Biochemist: The target is 8-oxo-dGTP diphosphatase from Alphaproteobacteria, with this sequence: MTDRRIVYVSAGVLMQPDRTLLVARRPAGKAMAGLWELPGGKIEVGETPEEALVRELREEIAVTVHPAKASPLTFASHAYDNFHLVMPVFLVRDWDGEPTPREGQELKFVAPGDLHDLDAPEADLPLFDFIRDFDKAGGFA

The starting binder is: MSKLFYEFMKSVFDDIFEAKNPEELRKVLREWHEAAKELVIEEDDKRLRALLKHIEEILEKEQ

Here is the predicted structure of the unmutated complex.
């Protein structure tokens, strides 16, 4: 297990005032096509996790977020065959622009309690459980 | 989000980013697990309890 390299990915919970959050369905022709996930992507050399998230949101869904508006919320940790995924997850409540699919993905807003209805990567399942539990605890109030 | 929860998670993020491999990550998570238990007892924060459960599940899965 200590021989796996860690791959860092930033992801965002973009939450509307009604406490629905944005999810994105992976387009055909990519790994895990058709699965739903939080928007985000790999953290590049020299970036902070916040900077990576801001860059990916602009590129993928045409949304602009100030890095200071990305609040640490939780993380995912999952061992794949060849690498270990670590995914810091930020809460974002304030952004400019309307989420627009720029990479062929499907976008929608869902309530935390509805996340378990989505087909999702195995790595995201504990994260979805956390988001639901955190909402039940009043954490997004 | 509470100031305490935000500051706790910011510190967790800093430490997990410095981990060089999965074994160091587990060590960092075990240390933060113990810290979260102390804070939950003192502050009775439901958000920290959700995080504590989350960390426990990650550590159990990756043993």

Structural biologist: Every structure and outcome here, including what counts as better or worse, comes from prediction rather than measurement.

Biochemist: What happens with F5→D, F13→E and F17→D in the binder?

Structural biologist: The predicted effect is strongly negative. In the starting binder, F5 and F13 in the first helix cover target L73, F134, P72 and F90, while loop residue F17 meets target Y8, I43 and P49. The edited binder cannot be placed reliably, probably because acidic side chains suit this largely nonpolar surface poorly. The start remains the best design so far.

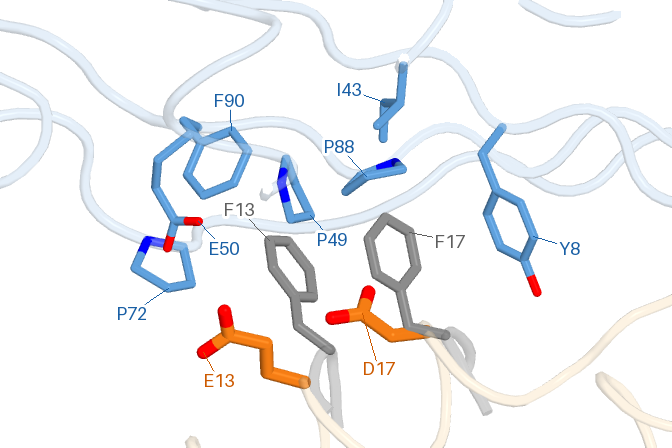
F13→E and F17→D, overlaid on the earlier pose near target Y8, P72 and F90, with old side chains gray, new ones orange and target residues blue. Here and below, any dashes link polar atoms that lie close in one sampled model; only those that persist from model to model count as bonds in the text.

Biochemist: How about I16→L, N21→S and H54→N?

Structural biologist: The modelled interaction gets weaker, so these are dropped. In the binder's loop, L16 adds target V86 and S21 stays peripheral. In its third helix, N54 preserves histidine's hydrogen bonds to target T74 and F75 but loses contact with P126 and F130. The ring may therefore matter for packing, though the edit isn't isolated.

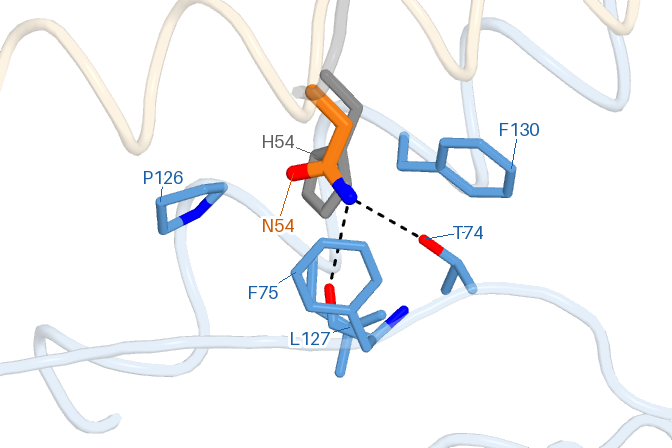
H54→N beside target T74, F75, P126 and F130.

Biochemist: What does A50→V do alone?

Structural biologist: It is predicted to boost binding. Binder A50, in the third helix, faces target F130 and F134. Valine keeps both and reaches D133, while binder F17 gains a backbone hydrogen bond to target Y8. The larger nonpolar side chain probably fills the space against the target helix better. This becomes the best design so far.

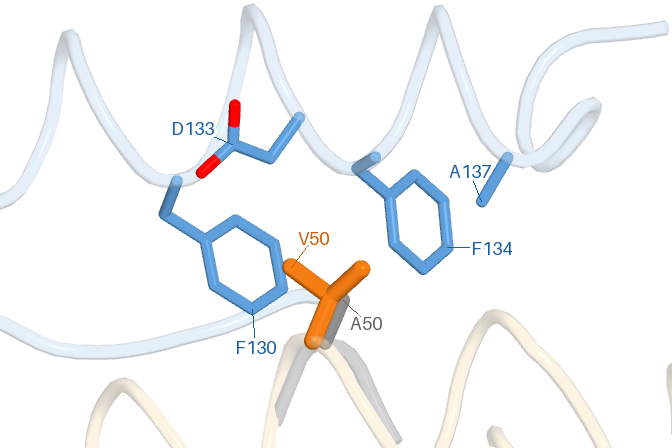
A50→V facing target F130, D133 and F134.

Biochemist: And L29→A?

Structural biologist: The predicted effect is neutral, and leucine stays. Shortening this residue in the binder's second helix removes its contact with target F75. Binder W32 now meets that ring, which may compensate.

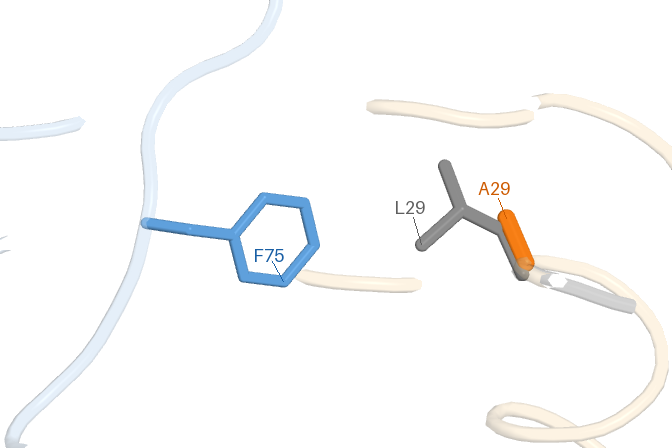
L29→A near target F75.

Biochemist: What comes of F13→Y, R47→M and V50→N?

Structural biologist: Together they are predicted to diminish binding, and none is kept. Binder Y13 adds hydrogen bonds to the backbone of target T74 and V89, and M47 reaches target A137. However, binder N50 trades valine's contacts with target F130 and F134 for a hydrogen bond to the D133 backbone. Losing that nonpolar cover is a plausible cost, although any of the edits could contribute.

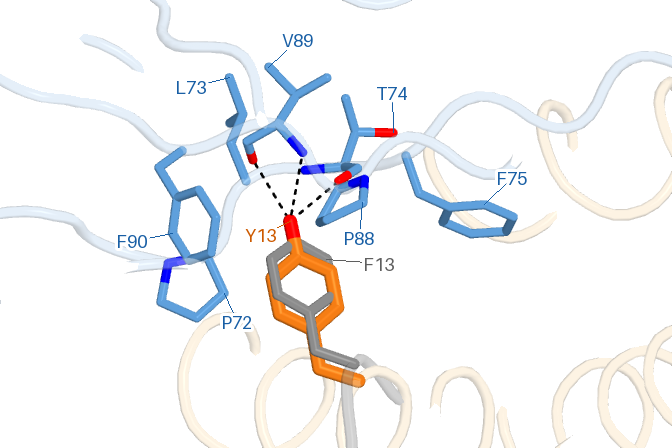
F13→Y among target P72, T74, V89 and F90.

Biochemist: Does reversing a charge with E62→R change anything?

Structural biologist: The modelled interaction is essentially unchanged, so E62 stays. Near the binder's C-terminus, glutamate hydrogen-bonds to target S77 and H84, whereas arginine finds no lasting partner. Those bonds seem dispensable, perhaps because water competes for them.

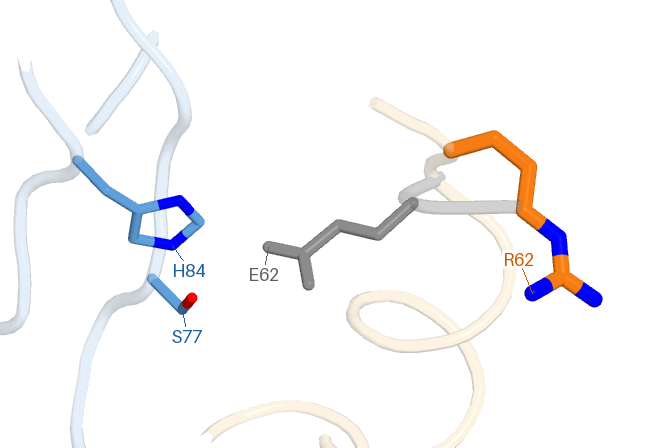
E62→R near target S77 and H84.

Biochemist: What about I16→Y, K53→Q and I58→L?

Structural biologist: The modelled interaction gets much weaker, and the set is discarded. Binder Y16 hydrogen-bonds to target S77, but the backbone bonds from binder residues 16 and 17 to target Y8 disappear. In the third helix, L58 loses target S77, and Q53, like lysine, only grazes target D133. The bulky tyrosine may displace the loop, but its share is uncertain.

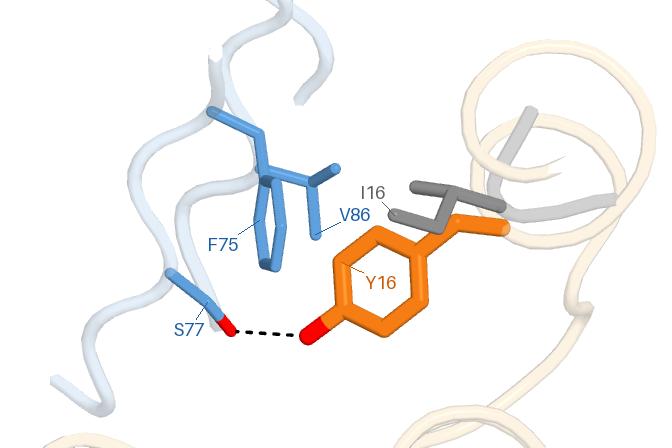
I16→Y beside target F75, S77 and V86.

Biochemist: Suppose we introduce serines with F17→S, A19→S and L51→S?

Structural biologist: The predicted effect is negative, so they aren't retained. Binder residues 17 and 19 keep their backbone bonds to target Y8, but S17 gives up the ring's contacts with target Y8, I43 and P49. In the third helix, S51 scarcely reaches target F130, which leucine covered. Serine is probably too small and polar to replace that packing.

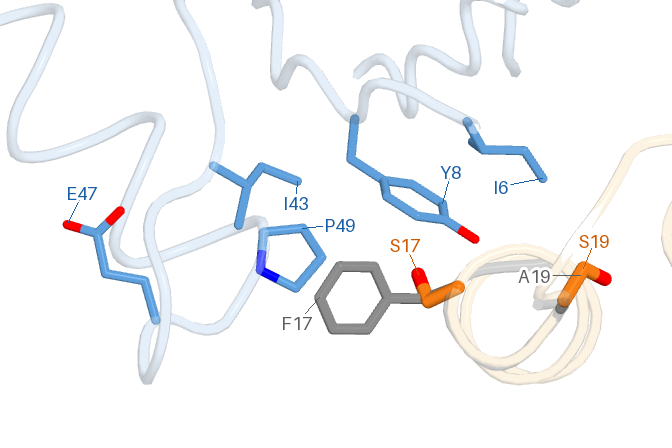
F17→S and A19→S near target Y8, I43 and P49.

Biochemist: How do F5→M, R47→L and E62→L fare?

Structural biologist: The predicted effect is about even, and the best design so far stands. Binder M5 retains target F134 but releases L73, which binder M1 picks up. Binder L47 adds target A137, while L62 loses glutamate's hydrogen bonds. Gains and losses may cancel, and methionine appears to be a workable nonpolar substitute at position 5.

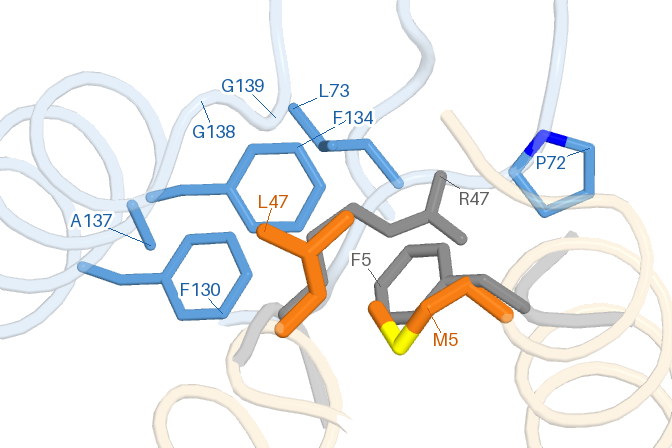
R47→L and F5→M near target L73, F134 and A137.

Biochemist: And A19→W, R47→V and H54→T?

Structural biologist: These are predicted to diminish binding sharply and are set aside. Binder W19 gains target V86, and V47 keeps target F134 but loses G139. Binder T54 abandons histidine's hydrogen bond to the target F75 backbone and its packing against F75 and P126, hardly reaching even F130. As with asparagine, losing the ring is a likely cause, though again other edits accompany it.

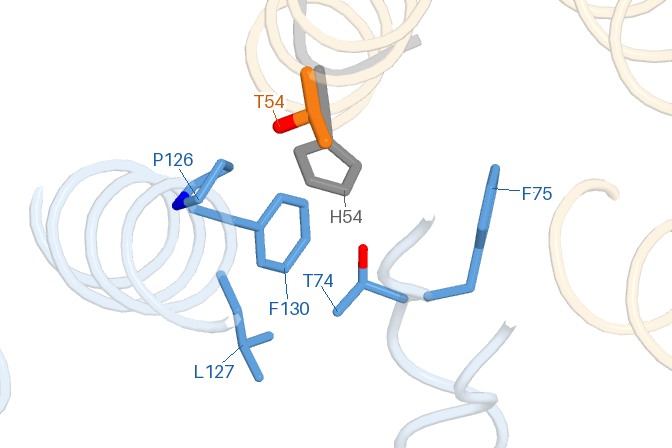
H54→T near target F75, P126 and F130.

Biochemist: What is the result of V12→I, L25→F and E62→M?

Structural biologist: The modelled interaction gets stronger, making this the best design so far. In the binder's second helix, L25 touched target H84, whereas phenylalanine spreads over F75, S77 and V86. Binder F17 also shifts toward target F75, V86 and P88, although the backbone bonds from binder residues 16 and 17 to Y8 are lost. I12 and M62 only brush the target. Fuller aromatic coverage of the target's strands could explain the gain, but F25 isn't tested alone.

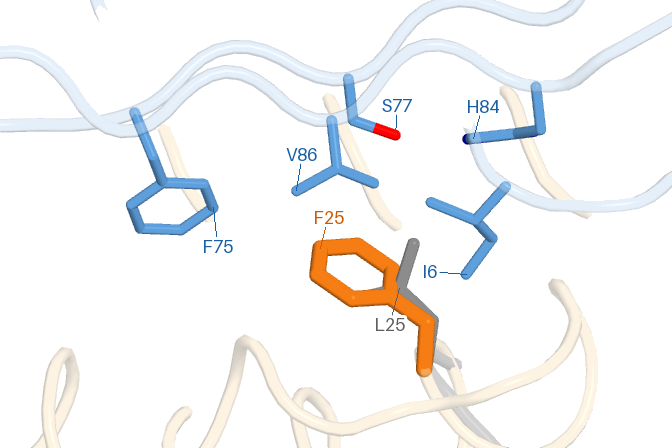
L25→F against target F75, S77, H84 and V86.

Biochemist: What follows from F17→M, P22→A and L51→I?

Structural biologist: Predicted binding holds steady, and the edits aren't adopted. Binder M17 exchanges target F75 and V86 for I43 and P49, and I51 still meets target F130, so both preserve nonpolar contact. At the start of the binder's second helix, A22 replaces proline's packing against target R4 and I6 with a backbone hydrogen bond to R4.

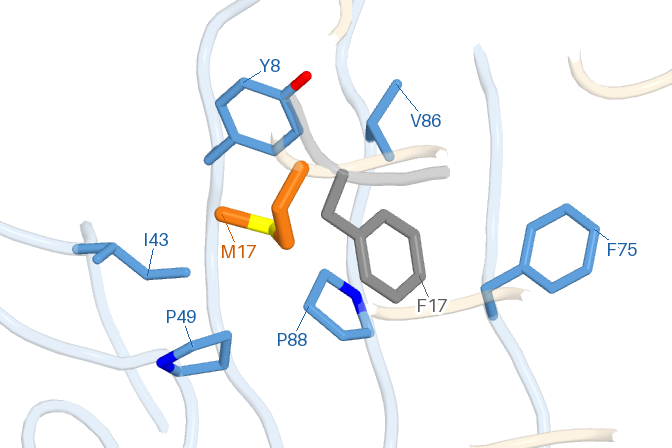
F17→M among target Y8, I43, P49 and P88.

Biochemist: What if P22→A comes with N21→T and R47→Q?

Structural biologist: The predicted effect is positive, and all three enter the best design so far. Binder N21 had little contact, but threonine hydrogen-bonds to target D3. Binder A22 bonds through its backbone to target D3 and R4, and unlike proline it has an amide hydrogen to donate. Binder Q47 adds target A137 to F134 and G139. Securing the target's N-terminal loop may help, though A22 brought no net gain with its previous companions.

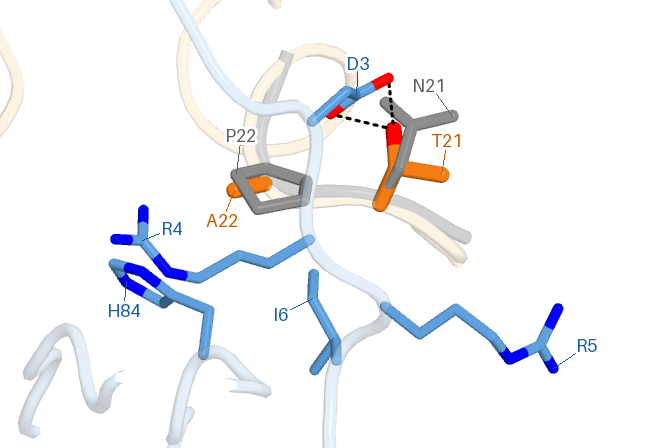
P22→A and N21→T beside target D3, R4 and H84.

Biochemist: How about I12→V, F17→M and E23→S?

Structural biologist: The modelled interaction stays level, so nothing carries forward. Binder V12 now rests against target F75, M17 again leans toward target I43 and P49, and S23 adds a hydrogen bond to target D3. Meanwhile binder H54 loses its bond to target T74, so these may be offsetting changes.

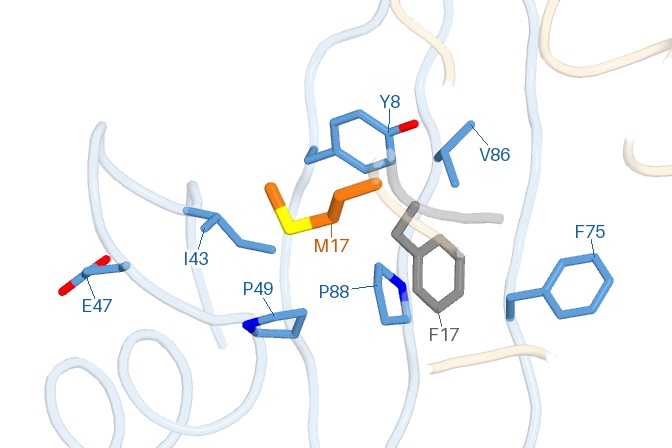
F17→M near target Y8, I43, P49 and F75.

Biochemist: And F17→V by itself?

Structural biologist: Its predicted effect is neutral, leaving F17 in place. Valine touches target Y8 and P49 but gives up F75, V86 and P88. Binder I16 takes over target P88 and binder W32 meets target F75, suggesting that neighbours can cover for a smaller nonpolar residue.

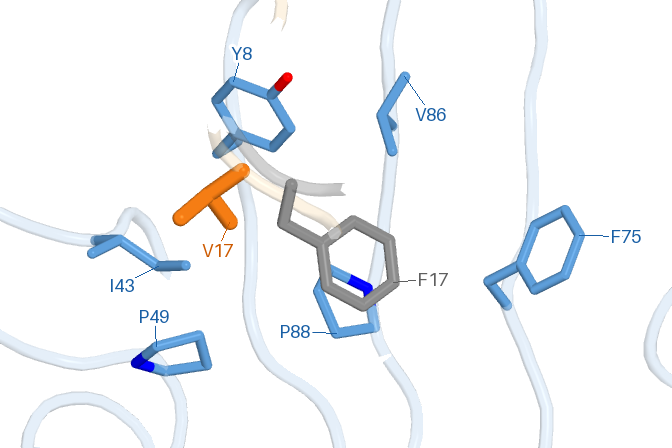
F17→V near target Y8, P49 and P88.

Biochemist: What does K46→A do?

Structural biologist: It makes no appreciable difference to predicted binding and isn't kept. Both side chains at this spot in the binder's third helix merely skim target A137, so there is apparently little to lose.

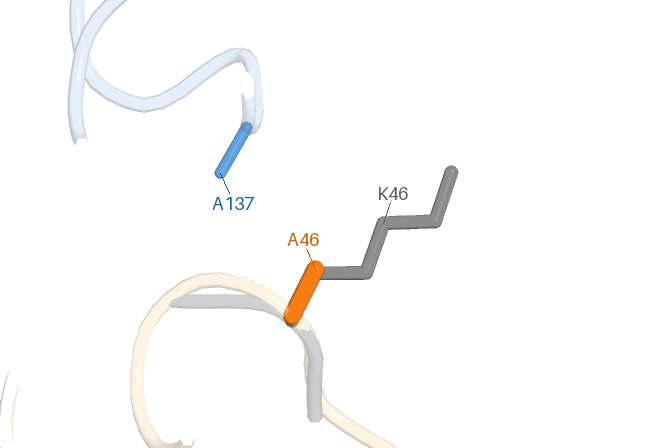
K46→A near target A137.

Biochemist: And L29→Q?

Structural biologist: That edit is predicted to diminish binding, so leucine remains. Glutamine makes only glancing contact with target F75, which leucine covered, and binder F17 slips off target F75 and V86. Alanine was tolerated in an earlier design, so the trouble may be a polar amide in a nonpolar cluster, more than the missing leucine.

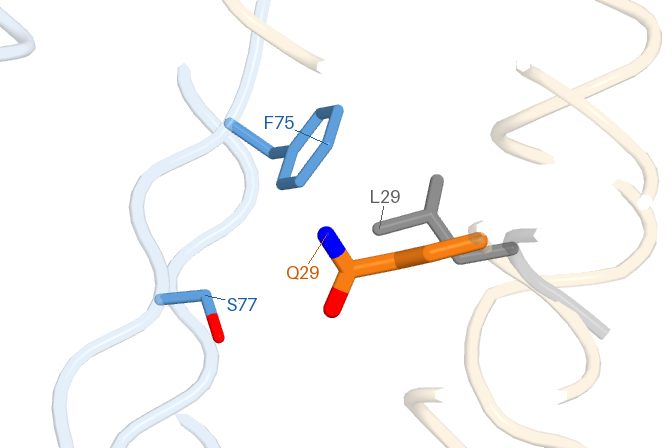
L29→Q beside target F75 and S77.

Biochemist: What happens with K20→F, I55→V and I58→L?

Structural biologist: The modelled interaction gets weaker, and the edits are rejected. Binder F20 keeps the loop's backbone bond to target I6, V55 sits more firmly against target F75, and L58 retains target F75 and S77. The contacts don't explain the decline.

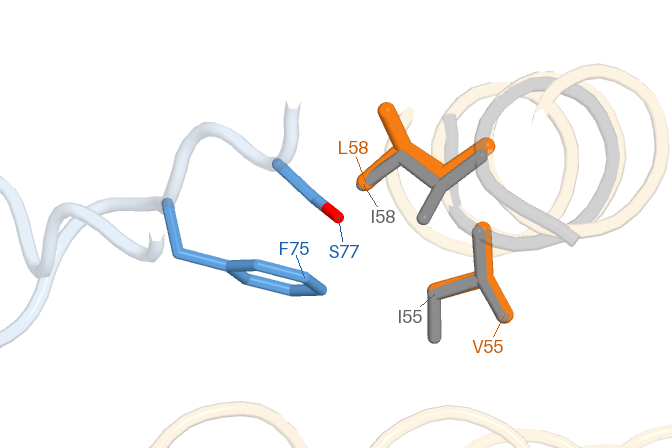
I58→L and I55→V beside target F75 and S77.

Biochemist: How do F17→M, L51→I and I58→T turn out?

Structural biologist: The predicted effect is neutral, so the best design so far is unchanged. Binder M17 again meets target Y8, I43 and P49, and I51 holds target F130. Binder T58 loses target S77 but keeps F75. Threonine branches close to the backbone, as isoleucine does, which might explain why it appears in a tolerated design while leucine appears only in weaker ones.

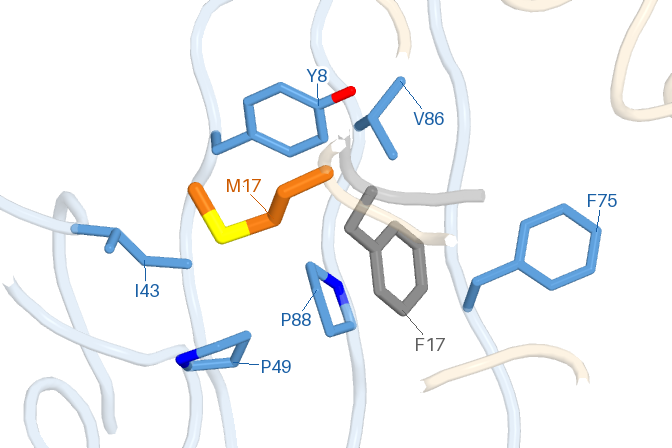
F17→M near target Y8, I43, P49 and V86.

Biochemist: Which design is best overall?

Structural biologist: The one combining V12→I, N21→T, P22→A, L25→F, R47→Q, A50→V and E62→M. Its modelled interaction is far stronger than the starting binder's, and its interface is confidently predicted. Its sequence is: MSKLFYEFMKSIFDDIFEAKTAEEFRKVLREWHEAAKELVIEEDDKQLRVLLKHIEEILEKMQ

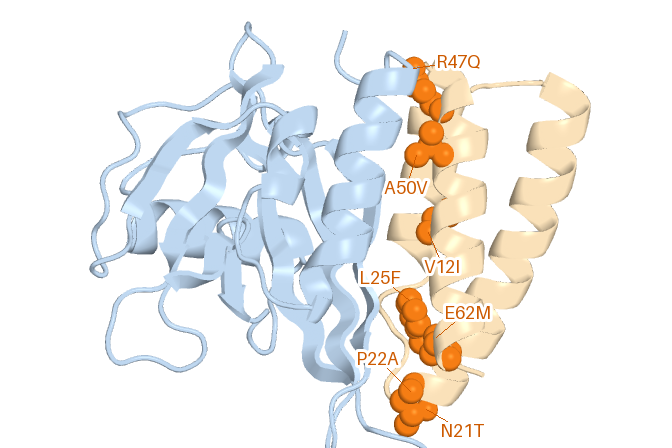
The final complex, with the target pale blue, the binder pale orange and side chains that differ from the start as orange spheres.

Biochemist: So what does this target want from a binder?

Structural biologist: The predictions favor broad nonpolar coverage of its strands and the adjoining helix. Binder F5, M9 and F13 cover the region around target P72, L73 and F90, while I16, F25, L29 and I58 gather around target F75. Binder position 17 accepts phenylalanine, methionine or valine. Against target F130 and F134, the predictions favor valine at binder position 50, the only gain traced to a single edit, with leucine or isoleucine at 51.

They also favor histidine at binder position 54, where it both packs and hydrogen-bonds. The best design adds backbone bonds from binder residues 19, 20 and 22 to target Y8, I6 and R4, with T21 engaging target D3. Binder positions 46 and 62 look permissive.

The predictions disfavor acids on the binder's aromatic face, glutamine at 29, and designs with small polar residues at 17, 50, 51 or 54, although most of that evidence comes from combined edits. An extra hydrogen bond does not appear to repay lost nonpolar packing.